Biochemist: The target is a Chitinimonas lipoprotein: MKAAALIMMTLALTLAACGRDGSSYMNAKGAQRPEPVPEEKDADWRLYGQTPEFETKVSWASIGHKDRFGPPEYVYVWVWRKFAKDQEPPKGREYRNEFTRFALDCAKGSMASIAIERQDHEGERVKRSDVPGYQWEFDAVAKQTYMQDFFDQVCKIAREKAAVEGKDG

The starting design is an 83-residue minibinder: MKFSDEGISLAGLYQLLQQFLSPESFLKIRELASKRFKQSKNPKIEEEFPKKVVKLLKEAKKNGTPPEEVYKLLLQILNSLKD

Predicted starting complex, target first:
């Protein structure tokens, strides 16, 4: 029963803190519409790493300071994890793809998972969970880790993009 | 993030390890674990390893354990698994 624990344990605290029913999207003052997963033709998905169990791709096009509702001091990015095998959560349908949106506080060295979307092998949405901005939980990025490498590269790309845009504009 | 030793998949565990290990140590642990599982006659070894690792990672997060130490502890867990 591998599916039961995945949802109850890791997802329960993070997704209970993250997830709201669809009405919370709509009821925020000014009708929140969640940031969509970028379409493949627009995302510029680049391979960041892989194991036999999954690939990790990062959307270069999504990297920047713009979010529909989040403050502009953070850097935002979409990350795509594609599994070699269907993942079987304890409740709900199997998924093959997991997209996570992160907010990075590049100045403080911390980041938060602010959205998760799961899709099946045909690309159909199985589940979407979003964290309202007042509930974002930033965790310090541990030094000398894979996650720090990811964090540093995304922050660098965001700075480089901003520098180019500033010169043009 | 809440850790749980109930039913975490191997893929989920490897994703979690990326928060604790350098890129090189992560890939090495994954390779060593794969080899260990293939050589084992214990049909529950892939279920037992994630449970032990989650316990380690809870302590590592609490204590701020550096990646090199986490790696060494993971090697100890791999070597302690029973066939």
């Amino acid at each position: 029963m591998k599916a039961a624990a995945l949802i109850m344990m890791t997802l329960a605290l993070t997704l209970a803190a993250c997830g709201r029913d669809g009405s919370s999207y709509m009821n925020a003052k000014g009708a929140q519409r969640p940031e969509p997963v970028p379409e493949e033709k627009d995302a510029d998905w680049r391979l960041y790493g892989q194991t036999p169990e999954f690939e990790t791709k990062v959307s270069w096009a999504s990297i920047g300071h713009k979010d529909r509702f989040g403050p502009p001091e953070y850097v935002y990015v979409w990350v795509w994890r594609k599994f070699a095998k269907d993942q079987e959560p304890p409740k709900g349908r199997e998924y093959r793809n997991e997209f996570t949106r992160f907010a990075l506080d590049c100045a403080k060295g911390s980041m938060a998972s602010i959205a998760i979307e799961r899709q099946d092998h045909e690309g159909e949405r199985v589940k979407r969970s979003d964290v309202p901005g007042y509930q974002w939980e930033f965790d310090a990025v541990a030094k000398q880790t894979y996650m720090q490498d990811f964090f540093d590269q995304v922050c660098k790309i965001a700075r480089e993009k901003a520098a180019v845009e500033g010169k043009d504009g | 993030m809440k850790f749980s030793d109930e039913g975490i998949s191997l893929a989920g565990l490897y994703q979690l390890l990326q928060q604790f290990l350098s890129p090189e140590s992560f890939l090495k642990i994954r390779e060593l674990a794969s080899k260990r599982f293939k050589q084992s006659k214990n049909p529950k070894i892939e279920e037992e390893f994630p449970k032990k690792v989650v316990k380690l990672l809870k302590e590592a997060k609490k204590n701020g354990t550096p990646p090199e130490e986490v790696y060494k502890l993971l090697l100890q867990i791999l070597n302690s698994l029973k066939d």

How does it sit?

Structural biologist: Its first helix lies against target Phe54, Arg81 and Phe83, and its second against target Thr51, Pro52 and Tyr146. All structures and outcomes here are computed, not measured. Each candidate is compared with the parent sequence, the best design so far.

Biochemist: Does leucine in place of Gln18, with arginine in place of Leu21, make a stronger or weaker binder?

Structural biologist: Far weaker, by prediction. Binder Gln18 and Leu21 originally make backbone hydrogen bonds to target Met147 and Tyr146, respectively. The candidate cannot be placed reliably, so disruption of that pairing is only a guess.

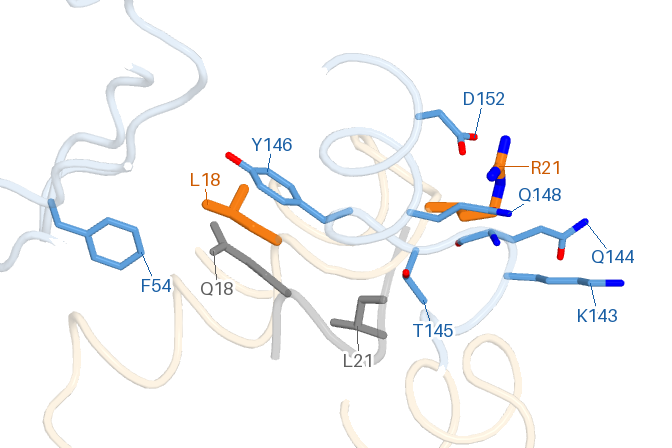
Binder Leu18 and Arg21 are overlaid on the earlier pose near target Phe54 and Tyr146, with old side chains gray, new ones orange and target residues blue. Only one of the repeated predictions is pictured each time, with dashes for its possible hydrogen bonds; the text counts only contacts that most of the models share.

Biochemist: Should isoleucine in place of Gln15 go into affinity maturation?

Structural biologist: Yes; predicted binding improves greatly, and this becomes the parent sequence. Isoleucine gives up glutamine's hydrogen bond to target Arg81, keeps the packing against Phe54 and Arg81, and adds Phe83 as the binder shifts. A branched hydrocarbon probably suits this aromatic patch better than an amide.

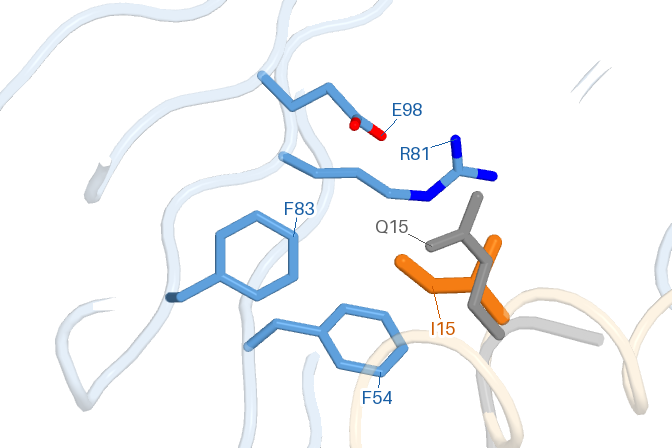
Isoleucine replaces binder Gln15 near target Phe54, Arg81 and Phe83.

Biochemist: What is expected from isoleucine in place of Ala11 and glycine in place of Ile15?

Structural biologist: Binding is likely much impaired. Both original residues touch target Phe83, and no dependable pose emerges without them. Crowding at position 11 or lost packing and helix stability at 15 could be responsible.

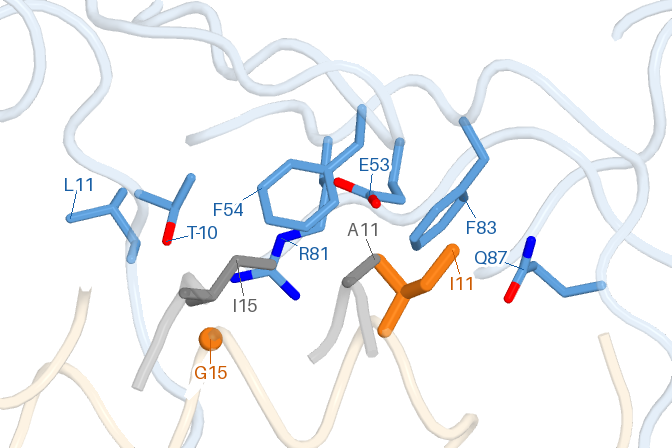
The binder's new Ile11 and Gly15 appear with target Phe54, Arg81 and Phe83.

Biochemist: How do tyrosine in place of Leu27 and lysine in place of Gly64 affect affinity?

Structural biologist: Predicted affinity increases, and both changes carry forward. Leucine has no stable contact, whereas tyrosine, in a shifted pose, rests against target Thr51 and Tyr146 and hydrogen-bonds to the latter. Position 64 stays unengaged, so tyrosine is the likelier contributor, though this candidate cannot separate them.

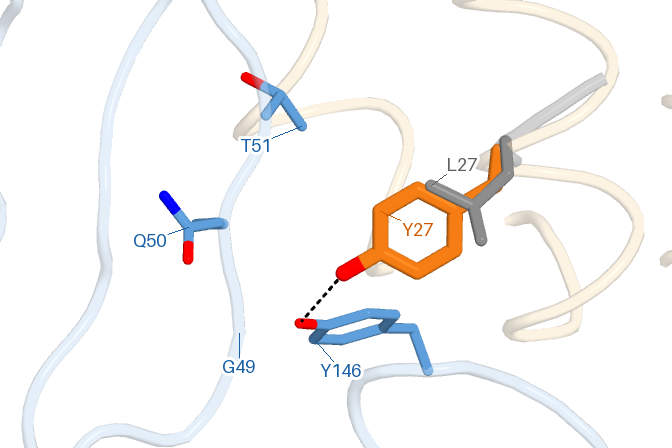
Tyrosine replaces binder Leu27 near target Thr51 and Tyr146.

Biochemist: Is binding stronger or weaker with arginine in place of Tyr27?

Structural biologist: Weaker, as modelled. Arginine keeps none of tyrosine's contacts with target Thr51 and Tyr146, and the binder moves. This isolated change supports a role for the tyrosine.

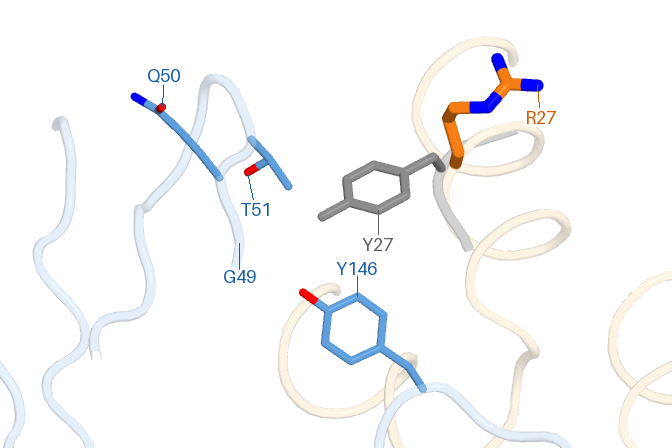
Arginine replaces binder Tyr27 near target Thr51 and Tyr146.

Biochemist: Should valine in place of Glu6 and aspartate in place of Arg30 go forward?

Structural biologist: No; they seem to undermine predicted binding. Binder position 6 stays unengaged, but Arg30's salt bridge to target Glu53 gives way to neighboring negative charges, which probably repel. Binder Tyr27 also loses its hydrogen bond, although Pro23 gains contact with target Asp149.

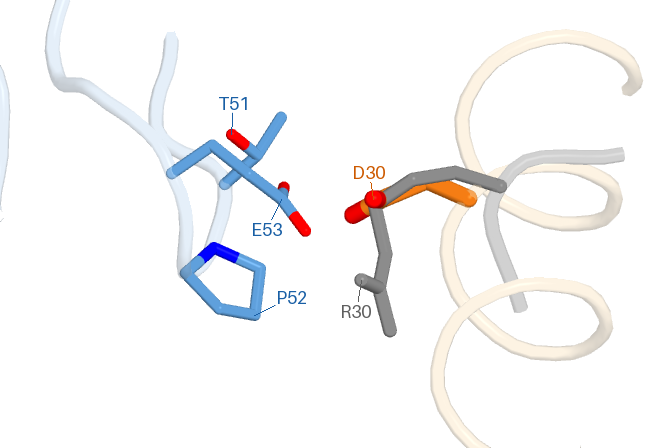
Aspartate replaces binder Arg30 near target Thr51, Pro52 and Glu53.

Biochemist: What is the outlook for lysine in place of both Phe3 and Arg30?

Structural biologist: Expected binding is much poorer. Binder Lys30 keeps the salt bridge but loses target Pro52, while position 3 loses a glancing contact with target Leu13. The pose moves, but these small losses hardly explain the drop.

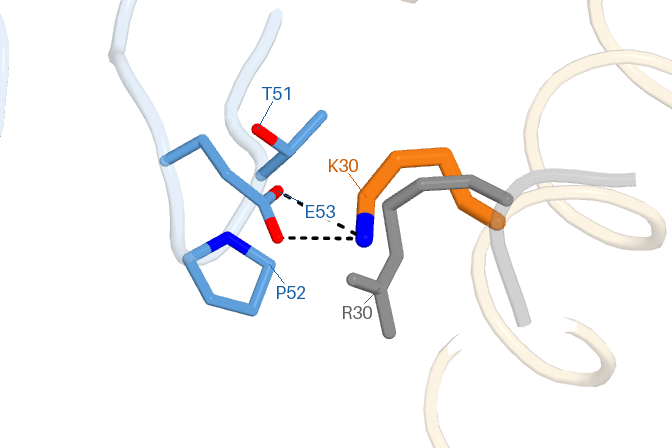
Lysine replaces binder Arg30 near target Thr51, Pro52 and Glu53.

Biochemist: Evaluate methionine in place of Ile8 with phenylalanine in place of Tyr27.

Structural biologist: There is no discernible effect on computed affinity, so the parent sequence stays. Binder position 8 stops grazing target Thr10. Phenylalanine loses target Thr51 and the hydrogen bond but still meets Tyr146, suggesting that the ring matters more than the hydroxyl.

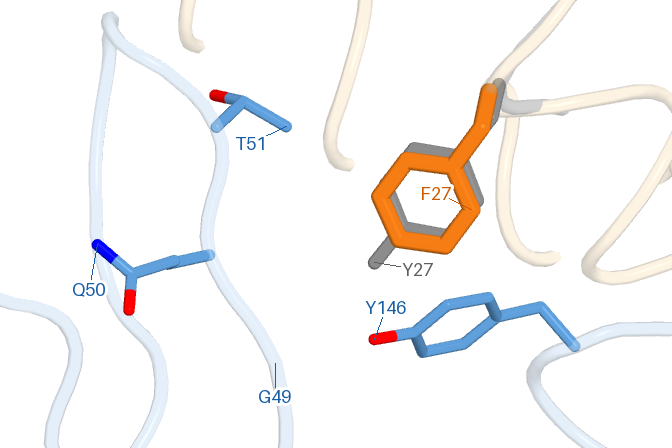
Phenylalanine replaces binder Tyr27 near target Thr51 and Tyr146.

Biochemist: Is the candidate with aspartate in place of Ile8 and valine in place of Tyr14 stronger or weaker?

Structural biologist: Far weaker, the prediction says. Aspartate finds no lasting partner, while valine retains tyrosine's contacts with target Glu53 and Phe54. The binder shifts, and its Gln18 and Tyr27 lose hydrogen bonds to target Tyr146. Either change might cause that slippage.

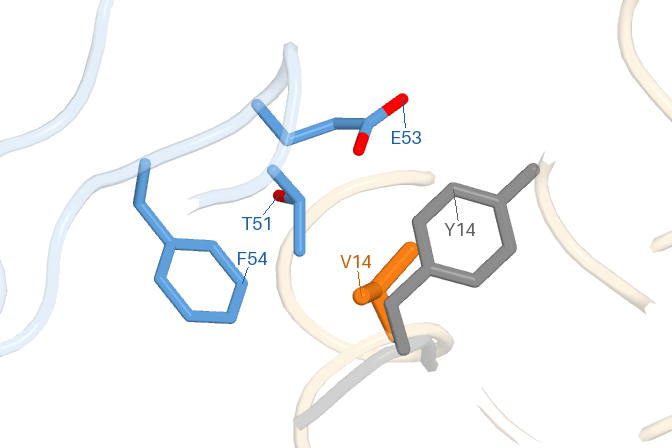
Valine replaces binder Tyr14 near target Glu53 and Phe54.

Biochemist: Should tyrosine in place of both Ile15 and Arg30 be adopted?

Structural biologist: No; modelled binding falls sharply. Binder Tyr15 trades target Phe54 and Phe83 for Phe102 and Met147, while Tyr30 swaps the salt bridge for hydrogen bonds to target Glu53. The ring may be too large for isoleucine's niche.

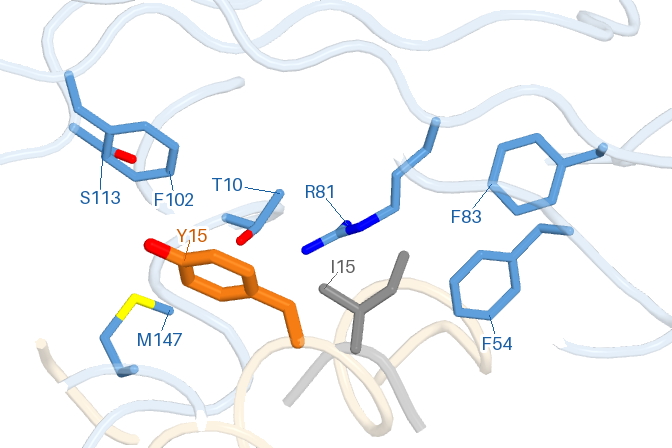
Tyrosine replaces binder Ile15 among target Phe54, Arg81, Phe83, Phe102 and Met147.

Biochemist: What is expected from tryptophan in place of Phe3?

Structural biologist: Predicted binding is comparable, and the change is not kept. Phenylalanine only brushes target Leu13, and tryptophan settles against nothing on the target.

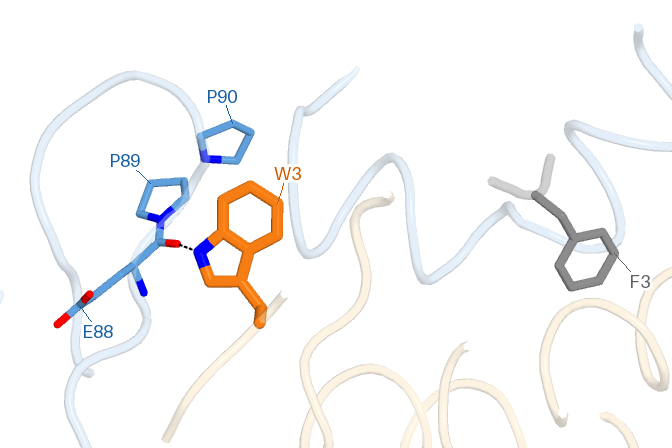
Tryptophan replaces binder Phe3, shown with target Glu88, Pro89 and Pro90 and the old binder overlaid on the new pose.

Biochemist: How do arginine in place of Gln19 and glutamine in place of Arg30 affect affinity?

Structural biologist: Computed affinity holds level, and neither is kept. Binder position 19 still touches target Met147, while Gln30 retains only target Thr51. The salt bridge may be dispensable, unless Arg19 compensates.

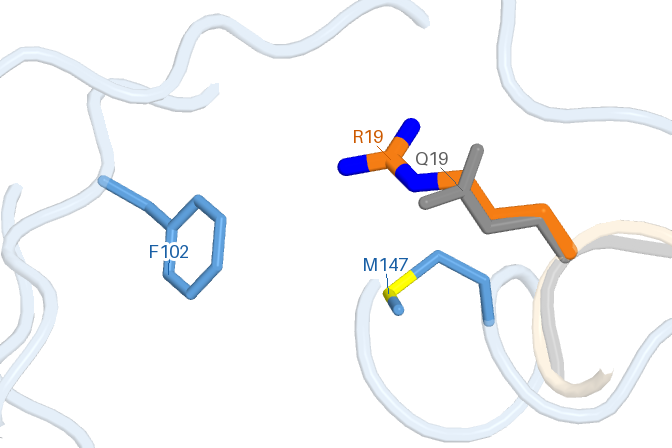
Arginine replaces binder Gln19 near target Phe102 and Met147.

Biochemist: Is binding stronger or weaker with serine in place of Gly7 and phenylalanine in place of Ile15?

Structural biologist: Much weaker, by prediction. Binder position 7 remains unengaged. Phe15 loses target Phe83, as tyrosine does, again suggesting that a ring fits poorly here.

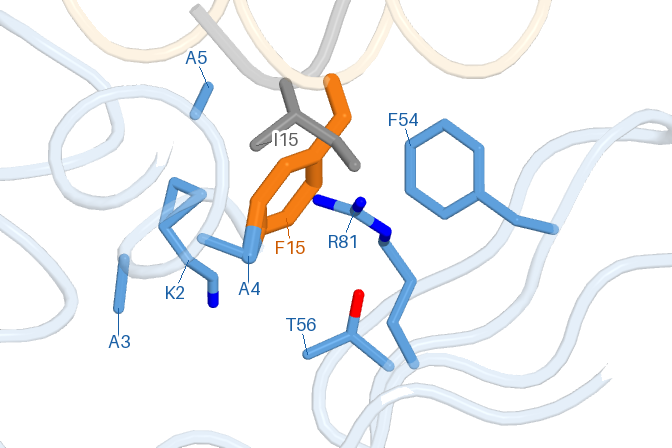
Phenylalanine replaces binder Ile15 near target Phe54 and Arg81.

Biochemist: Should histidine in place of Ala11 and leucine in place of Tyr27 advance?

Structural biologist: No; expected binding suffers badly. Histidine keeps target Phe83 and adds Glu53 and Gln87, but leucine loses target Tyr146 and merely grazes Thr51. The missing ring and extra bulk at binder position 11 could both contribute.

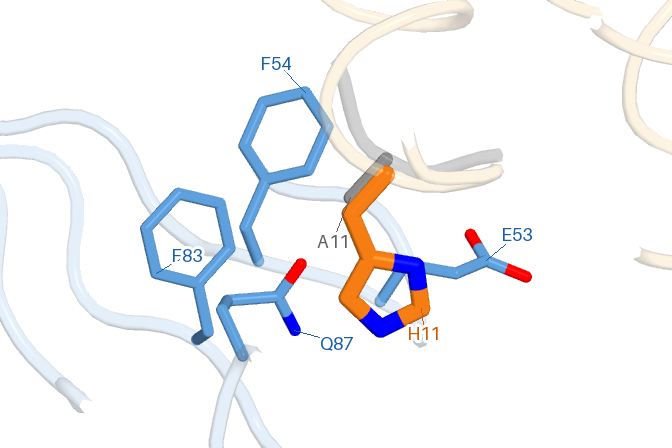
Histidine replaces binder Ala11 near target Glu53, Phe83 and Gln87.

Biochemist: What is the outlook for isoleucine in place of Glu6 and phenylalanine in place of Ile8?

Structural biologist: Expected binding is comparable, so the parent sequence stands. These loop positions scarcely engage the target beforehand, and neither new side chain finds a stable contact.

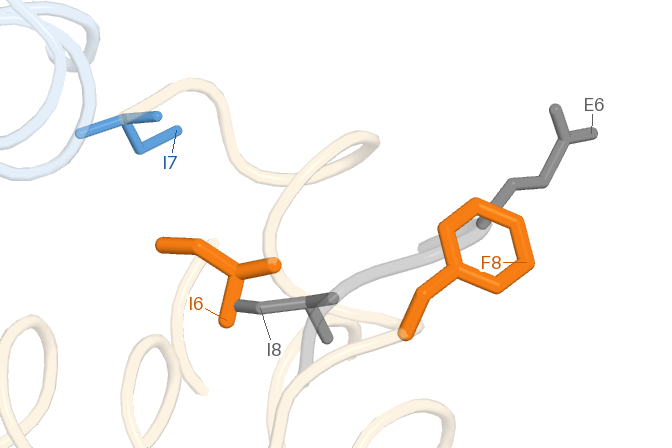
The binder's new Ile6 and Phe8 appear with target Ile7, the old binder overlaid on the new pose.

Biochemist: Evaluate isoleucine in place of Phe3 with tyrosine in place of Gln19.

Structural biologist: Predicted affinity increases, and both join the parent sequence. Isoleucine makes no lasting contact. Tyrosine, like glutamine, meets target Met147, which binder Gln18 now also packs against, although binder Tyr27 loses its hydrogen bond. Better coverage of the methionine is plausible, but neither change is isolated.

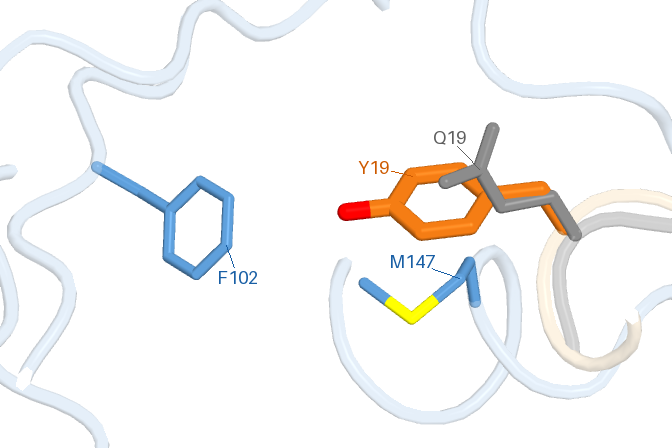
Tyrosine replaces binder Gln19 near target Phe102 and Met147.

Biochemist: Is binding stronger or weaker with proline in place of Glu47 and phenylalanine in place of Pro67?

Structural biologist: Far weaker, as computed. Binder Pro67 originally touches target Gln144, and this candidate has no trustworthy pose. Proline may disrupt the binder's third helix, or phenylalanine may crowd the interface.

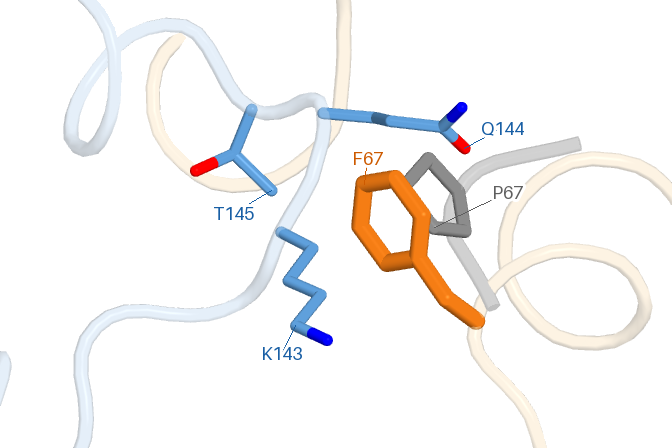
Phenylalanine replaces binder Pro67, overlaid on the earlier pose near target Lys143, Gln144 and Thr145.

Biochemist: Which design comes out best overall?

Structural biologist: The one carrying Ile3, Ile15, Tyr19, Tyr27 and Lys64, predicted to bind far better than the start, with a confidently modelled interface: MKISDEGISLAGLYILLQYFLSPESFYKIRELASKRFKQSKNPKIEEEFPKKVVKLLKEAKKNKTPPEEVYKLLLQILNSLKD

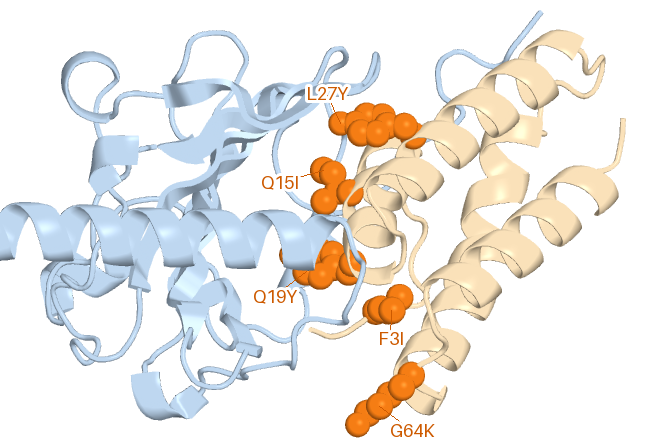
The final complex shows the target in pale blue, the binder in pale orange and the changed side chains as orange spheres.

Biochemist: What does this target want from a binder?

Structural biologist: The predictions favor a branched aliphatic residue at binder position 15 against target Phe54, Arg81 and Phe83, and an aromatic ring at 27 against target Tyr146, its hydroxyl apparently optional. Tyrosine at 19 seems to suit target Met147. They also favor keeping the binder's small Ala11, aromatic Tyr14 and Pro67, along with Gln18 and Leu21, whose backbones pair with the target around Tyr146. Arginine at 30 complements target Glu53, though glutamine appears tolerable.

Hydrophobic changes in the binder's opening loop show no clear benefit alone. The predictions argue against arginine at 27 and, less certainly because the changes come paired, against glycine or rings at 15, bulk at 11, proline within the third helix and a negative charge facing target Glu53.